The target is a DUF664 domain-containing protein from Nocardioides.

Target sequence: MVTRAEPVPGLGEEAAHHAAYLRFLRETLLERCAALPVSEQRRPHVPSGWTPLELVDHVAHVERRWVVWGFLAEPVADPWGDWWQGDTATRWHVPEDRTLEDVAADLRSTAARTEELLATTPLETRAGTGGRFGAETGEQLPDLRWICFHLLQEYARHVGHLDVAVEVAGGPTGE

Starting minibinder sequence: MTLKEQRDELVAQLSALVPKMQAMMKDRGDDDPANKKLLADHKEILDELEKIGDGSLTPEIIEKAKEIVKAMVQYVYFQD

Predicted starting complex, target first:
Amino acid sequence: MVTRAEPVPGLGEEAAHHAAYLRFLRETLLERCAALPVSEQRRPHVPSGWTPLELVDHVAHVERRWVVWGFLAEPVADPWGDWWQGDTATRWHVPEDRTLEDVAADLRSTAARTEELLATTPLETRAGTGGRFGAETGEQLPDLRWICFHLLQEYARHVGHLDVAVEVAGGPTGE
Amino acid sequence: MTLKEQRDELVAQLSALVPKMQAMMKDRGDDDPANKKLLADHKEILDELEKIGDGSLTPEIIEKAKEIVKAMVQYVYFQD
Repeated sequence: MVTRAEPVPGLGEEAAHHAAYLRFLRETLLERCAALPVSEQRRPHVPSGWTPLELVDHVAHVERRWVVWGFLAEPVADPWGDWWQGDTATRWHVPEDRTLEDVAADLRSTAARTEELLATTPLETRAGTGGRFGAETGEQLPDLRWICFHLLQEYARHVGHLDVAVEVAGGPTGE
Repeated sequence: MTLKEQRDELVAQLSALVPKMQAMMKDRGDDDPANKKLLADHKEILDELEKIGDGSLTPEIIEKAKEIVKAMVQYVYFQD
């Protein structure tokens, strides 16, 4: 029933606010999913068919695609591994042997990269090329600030979706 | 930048983006008419820019090409 406390005001620079809010939302997302029995983490609770675990895994892949593959331009294995690309549908999918613990470890590994960037890199710094982005991206090449706002909206939106799914599944309310 | 310099930069961008958009459409089985039109418009403007003489360049053709490049970049690099 009690929710995780929101970051306090007065953190100083914008980058510290991005880091604090992203951490708050990541840990909230993990905590909400963990509040369900494993069977319910893998069951859809809304008509659109995604499961709590699929949603958390999706957001973990989103951050890795934008930060590691995108901003840092480092290769990542299976960058779209959260998506089912077969002949039946394009939707989120988590393999049966992949657990919330596995997803959380991946998410936290990526989060450490994002937090280091926010501690060391001006927000106006453009993403590298050679990973997700080609040089021909030109003036549309995003900076760290844009990427962090994109991540903020992804996490905040999906925490809201997860809160509803957890409530429907008989878990605690998020508010 | 002059119109000539802008044309040369746009030609380089469009040339790099064609194979990437084609590969993405093929890999995803994308048959959306809007995306097919975008690719067709790209090929048309790239061909025009490559053939047009420096003295025939206009702000109108440059702006058209910029809009196509913007849309292709969004398709190729800014998908969820």

Every structure and change in binding described here is a computational prediction, not a measurement.

## Variant 1: Lys20 and Tyr77

If the binder is tested with leucine in place of Lys20 and glutamine in place of Tyr77, it should come out far behind the starting design, our first reference. In that design, Lys20 forms a salt bridge with target Glu136, while Tyr77 hydrogen-bonds to the same glutamate and lies against the target's Arg132–Gly134 loop. The variant cannot be placed reliably, and either substitution could be responsible.

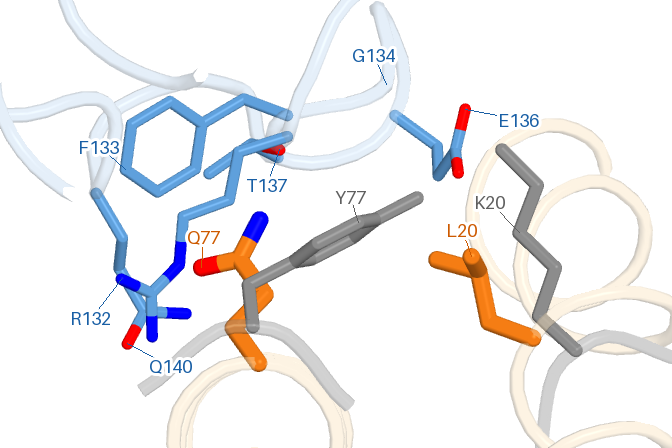
Leucine at 20 and glutamine at 77 are overlaid on the earlier pose near target Arg132, Phe133 and Glu136, with old side chains gray, new ones orange and target residues blue. In every panel, a dashed line is a polar contact in that particular model; the text goes by what most predictions agree on, which may be fewer bonds.

## Variant 2: Ala16

With the reference as the baseline, isoleucine in place of Ala16 raises predicted affinity. Both side chains reach from the binder's first helix to target Glu136, and the larger isoleucine may cover the glutamate's carbon chain better. Although binder Tyr77 gives up some contacts, this becomes the reference.

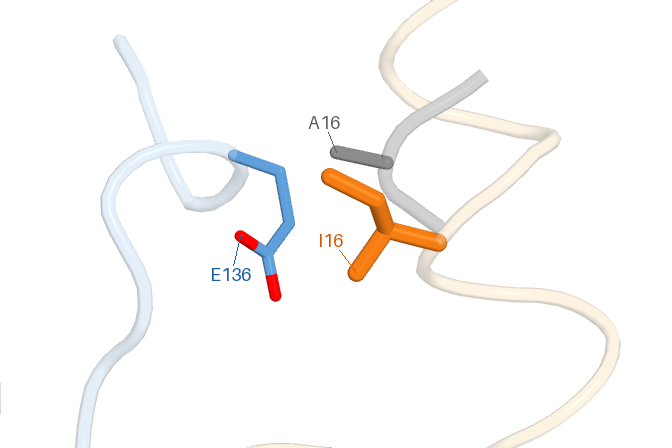
Isoleucine replaces Ala16 beside target Glu136.

## Variant 3: Gln13 and Pro19

With arginine in place of Gln13 and glutamate in place of Pro19, modelled affinity climbs. Arginine keeps glutamine's hydrogen bond to the target backbone at Glu136, adds another at Thr137, and forms a salt bridge with target Glu139. Positive charge seems to suit this acidic patch. Position 19 has no lasting target contact, but removing proline could steady the first helix, so the credit cannot be assigned. Both substitutions carry forward.

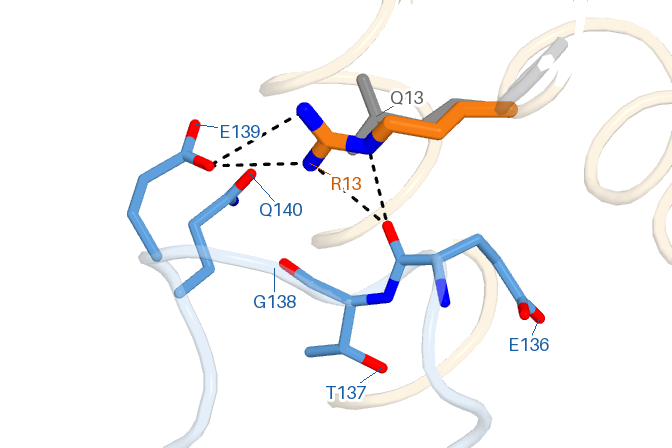
Arginine replaces Gln13 near target Glu136, Thr137 and Glu139.

## Variant 4: Phe78

Taken alone, the variant with lysine in place of Phe78 is predicted to bind far less tightly than the reference. Phe78, in the binder's tail, nestles among target Trp66, Phe133, Pro142 and Trp146. Lysine leaves no trustworthy pose, probably because a charged group fits poorly among these hydrophobic rings.

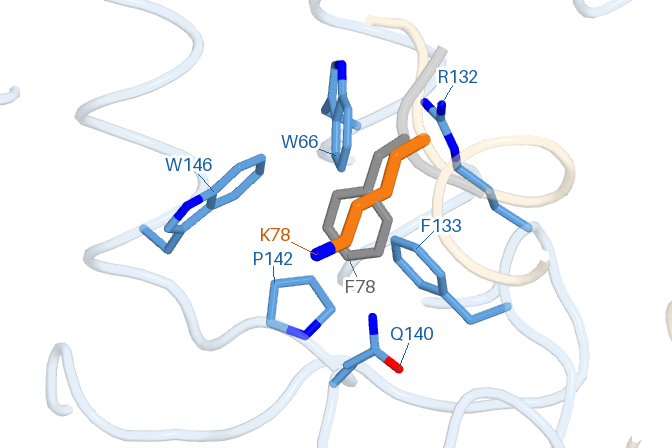
Lysine at 78 is overlaid on the earlier pose near target Trp66, Phe133, Pro142 and Trp146.

## Variant 5: Lys70

Compared with the reference, the binder carrying arginine in place of Lys70 shows essentially no change in predicted affinity. Either residue, on the third helix, rests against target Gln140 and hydrogen-bonds to it through the binder's backbone, which may explain the tolerance. Lysine stays.

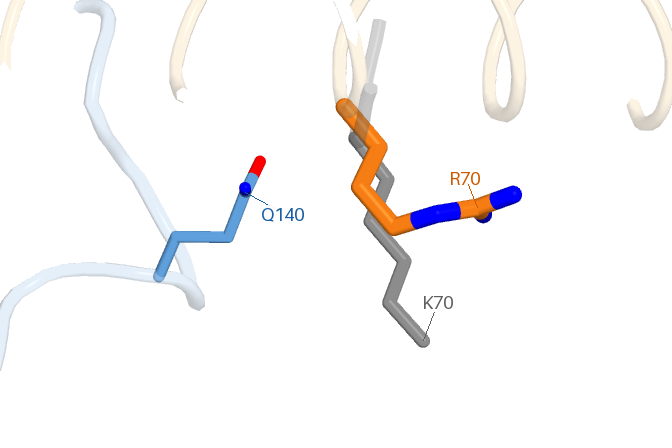
Arginine replaces Lys70 beside target Gln140.

## Variant 6: Val69

The expected effect of histidine in place of Val69 is weaker binding. This third-helix valine only grazes target Gln140, whereas histidine hydrogen-bonds to it and to the target backbone at Glu136. However, binder Arg13 and Lys70 lose their hydrogen bonds to the target, suggesting that the new contacts displace more useful ones.

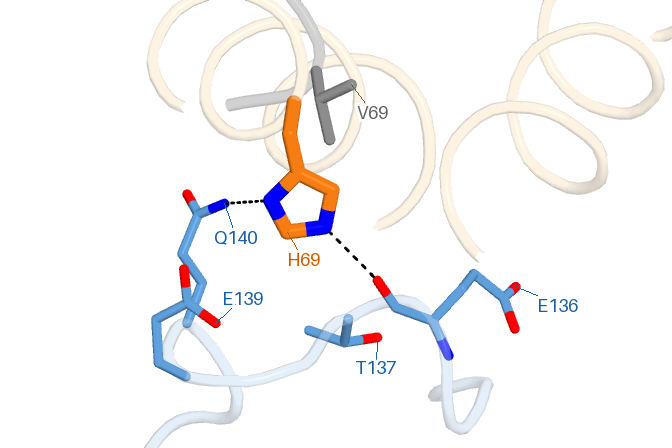
Histidine replaces Val69 near target Glu136 and Gln140.

## Variant 7: Tyr77 and Phe78

If threonine in place of Tyr77 is tested with tyrosine in place of Phe78, the pair should fall behind the reference. Threonine keeps the backbone hydrogen bond to target Arg132 but loses contact with target Glu136. The new tyrosine hydrogen-bonds to the target backbone at Gln140 but lets go of target Phe133. Reduced packing at either position may explain the decline.

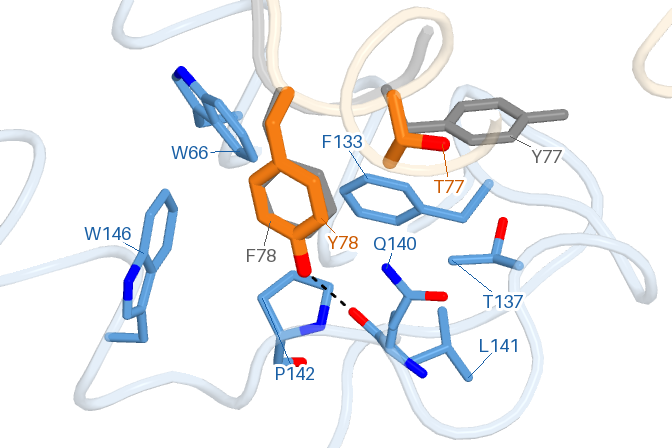
Threonine at 77 and tyrosine at 78 appear with target Trp66, Phe133, Gln140 and Trp146.

## Variant 8: Leu17

Against the reference, phenylalanine in place of Leu17 sharply lowers computed affinity. Both residues touch target Glu136 from the first helix, so the contacts do not explain the drop. The rigid ring may simply fit this space poorly.

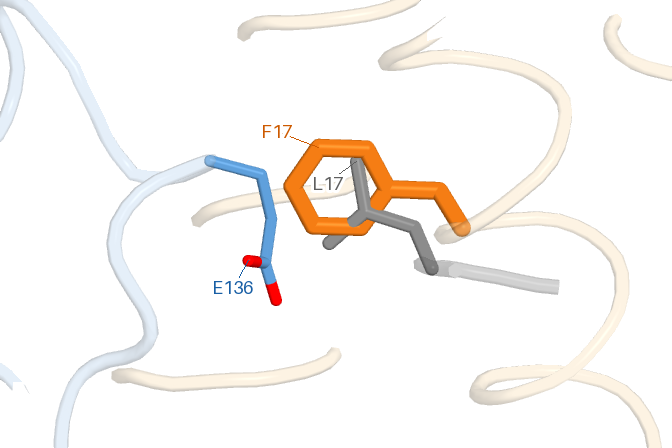
Phenylalanine replaces Leu17 beside target Glu136.

## Variant 9: Tyr77 and Phe78

With glutamine in place of Tyr77 and valine in place of Phe78, predicted affinity falls steeply. The binder adopts a different pose, in which neither position keeps a steady hold on the target. The original rings, which both meet target Phe133, appear to anchor this end of the binder.

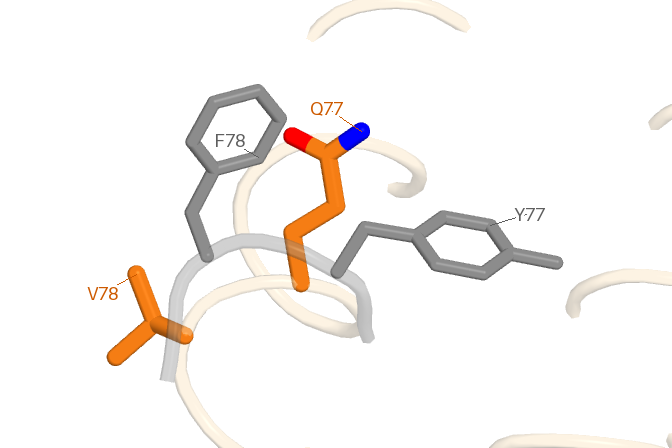
Glutamine at 77 and valine at 78 are shown with the old binder overlaid on the new pose.

## Variant 10: Arg13 and Gln79

The variant with glutamine in place of Arg13 and arginine in place of Gln79 is expected to bind much less tightly than the reference. Position 13 loses its salt bridge to target Glu139 and its hydrogen bond to target Thr137. In the tail, position 79 keeps its backbone bond to target Arg132 but leaves target Trp80. Both substitutions may contribute.

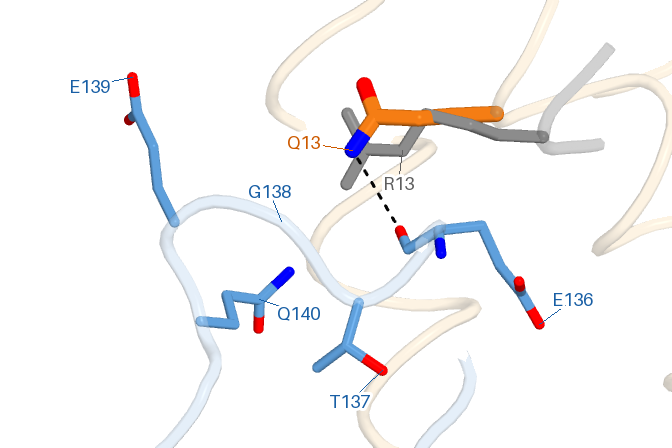
Glutamine replaces Arg13 near target Glu136, Thr137 and Glu139.

## Variant 11: Arg13 and Asp27

Relative to the reference, the binder carrying histidine in place of Arg13 and leucine in place of Asp27 shows about the same modelled affinity. Histidine still touches target Glu136 but lacks arginine's hydrogen bonds and salt bridge. Farther along the helix, leucine meets target Trp80 and Gln85, where aspartate had no stable contact, and binder Met24 and Arg28 also gain packing. These gains may offset the losses. Neither substitution is kept.

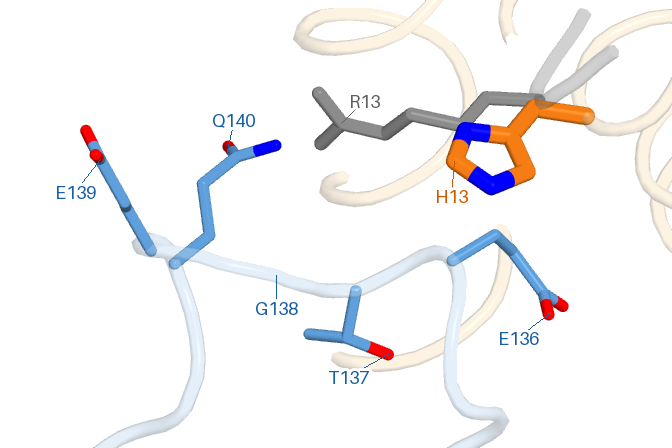
Histidine replaces Arg13 near target Glu136 and Glu139.

## Variant 12: Phe78 and Asp80

The predicted effect of tryptophan in place of Phe78 and phenylalanine in place of Asp80 is much weaker binding. Tryptophan trades target Phe133 for Gln140. At the binder's tip, phenylalanine gains contact with target Trp83 but loses aspartate's side-chain hydrogen bonds to target Trp66 and His150. Extra bulk or lost polar contacts could outweigh any relief from removing a negative charge near target Glu154.

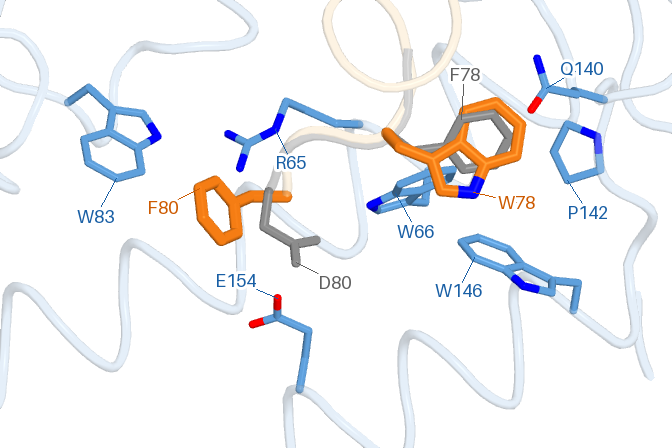
Tryptophan at 78 and phenylalanine at 80 appear with target Arg65, Trp66, Trp83 and Trp146.

## Variant 13: Pro33 and His42

If glutamate in place of Pro33 is tested with glycine in place of His42, the variant should come out ahead of the reference. Neither second-helix position makes steady target contact before or after, and binder Asp80 loses its hydrogen bond to target Trp66, so the contacts leave the gain unexplained. Both substitutions join the reference.

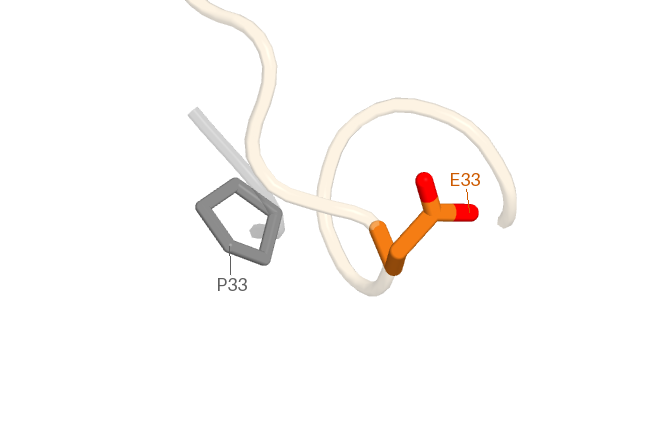
Glutamate replaces Pro33, with no target residue close enough to draw.

## Variant 14: Arg13 and Lys70

With the new reference as the baseline, glutamine in place of Arg13 and valine in place of Lys70 greatly lower predicted affinity. The salt bridge to target Glu139 again disappears, and valine touches target Gln140 without lysine's backbone hydrogen bond. Hydrogen bonds regained by binder Gln74 and Asp80 apparently cannot compensate.

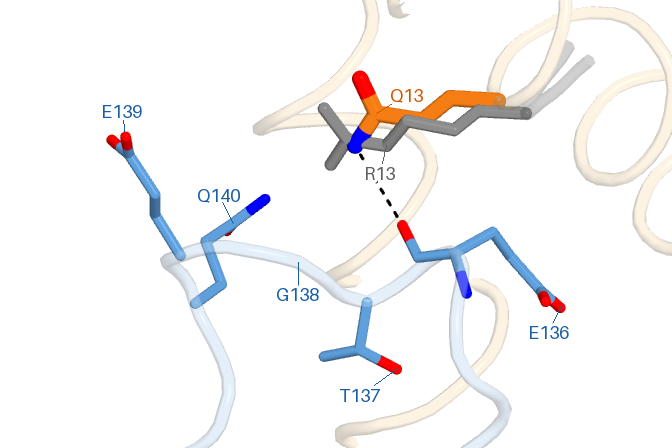
Glutamine replaces Arg13 alongside the target stretch from Glu136 to Gln140.

## Variant 15: Arg28 and Gln79

With tyrosine in place of Arg28 and lysine in place of Gln79, computed affinity drops sharply. Position 28, on the first helix, goes from brushing target Trp80 to brushing target Ala89, while lysine retains glutamine's contacts. Elsewhere, binder Arg13 loses its hold on target Glu136 and Thr137 as binder Leu39 and Lys43 meet that glutamate, hinting at an unfavorable shift in the interface.

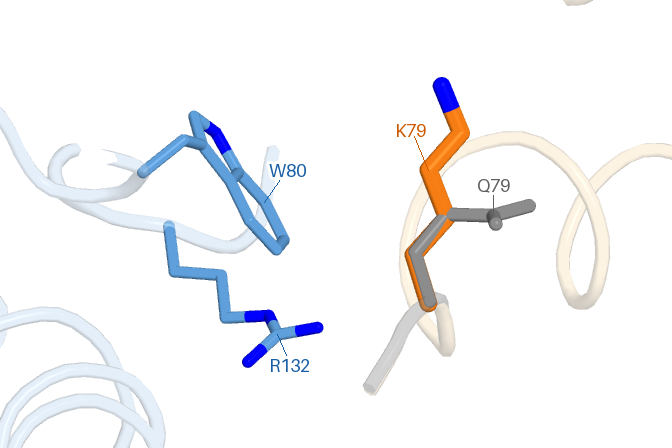
Lysine replaces Gln79 near target Trp80 and Arg132.

## Variant 16: Val69 and Gln79

The variant with glutamine in place of Val69 and leucine in place of Gln79 is predicted to bind far less tightly than the reference. In the reference, Val69 skims target Gln140, and Gln79 contacts target Trp80 and Arg132. The variant's pose is too uncertain to show what replaces these contacts or which substitution matters more.

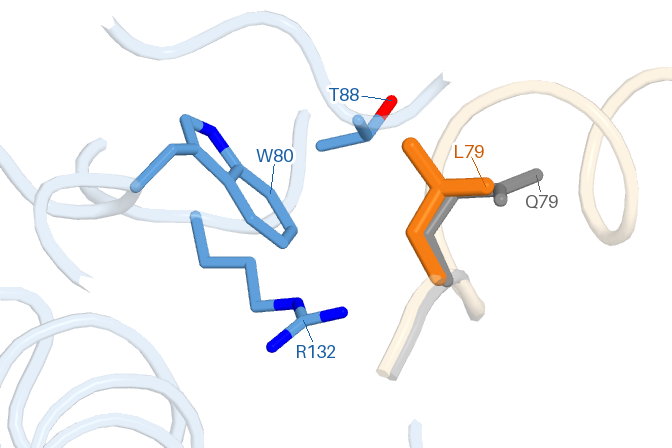
Leucine replaces Gln79 near target Trp80, Thr88 and Arg132.

## What the predictions favor

The best design is variant 13, predicted to bind far better than the start. It carries arginine in place of Gln13, isoleucine in place of Ala16, glutamate in place of both Pro19 and Pro33, and glycine in place of His42.

Final sequence: MTLKEQRDELVARLSILVEKMQAMMKDRGDDDEANKKLLADGKEILDELEKIGDGSLTPEIIEKAKEIVKAMVQYVYFQD

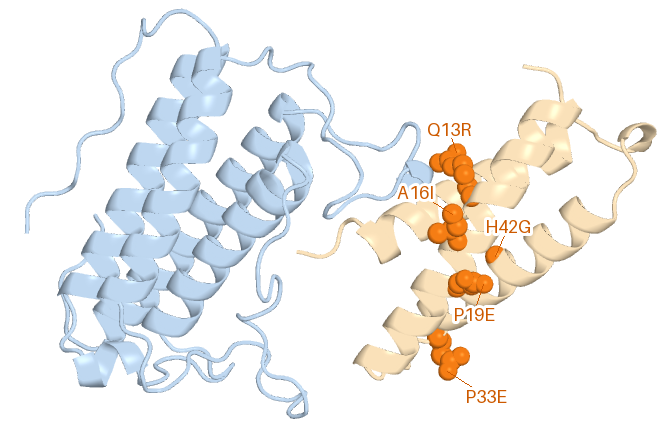
The final complex shows the target in pale blue and the binder in pale orange, with side chains that differ from the start as orange spheres.

Around target Glu136 and Glu139, the predictions favor positive charge supported by aliphatic packing. Binder Arg13 and Lys20 supply salt bridges, while Ile16 and Leu17 lie against Glu136. Of the retained substitutions, only Ile16 shows its benefit in isolation. Binder Lys70 and Val73 cover target Gln140, and arginine serves about as well at 70.

At the target's hydrophobic patch, the predictions favor the binder's aromatic Tyr77 and Phe78, followed by polar Gln79 and Asp80. Every variant that alters this stretch fares worse, although only position 78 is changed alone. They argue against lysine at 78, phenylalanine at 17 and histidine at 69, and more broadly against gaining a new hydrogen bond at the expense of established contacts.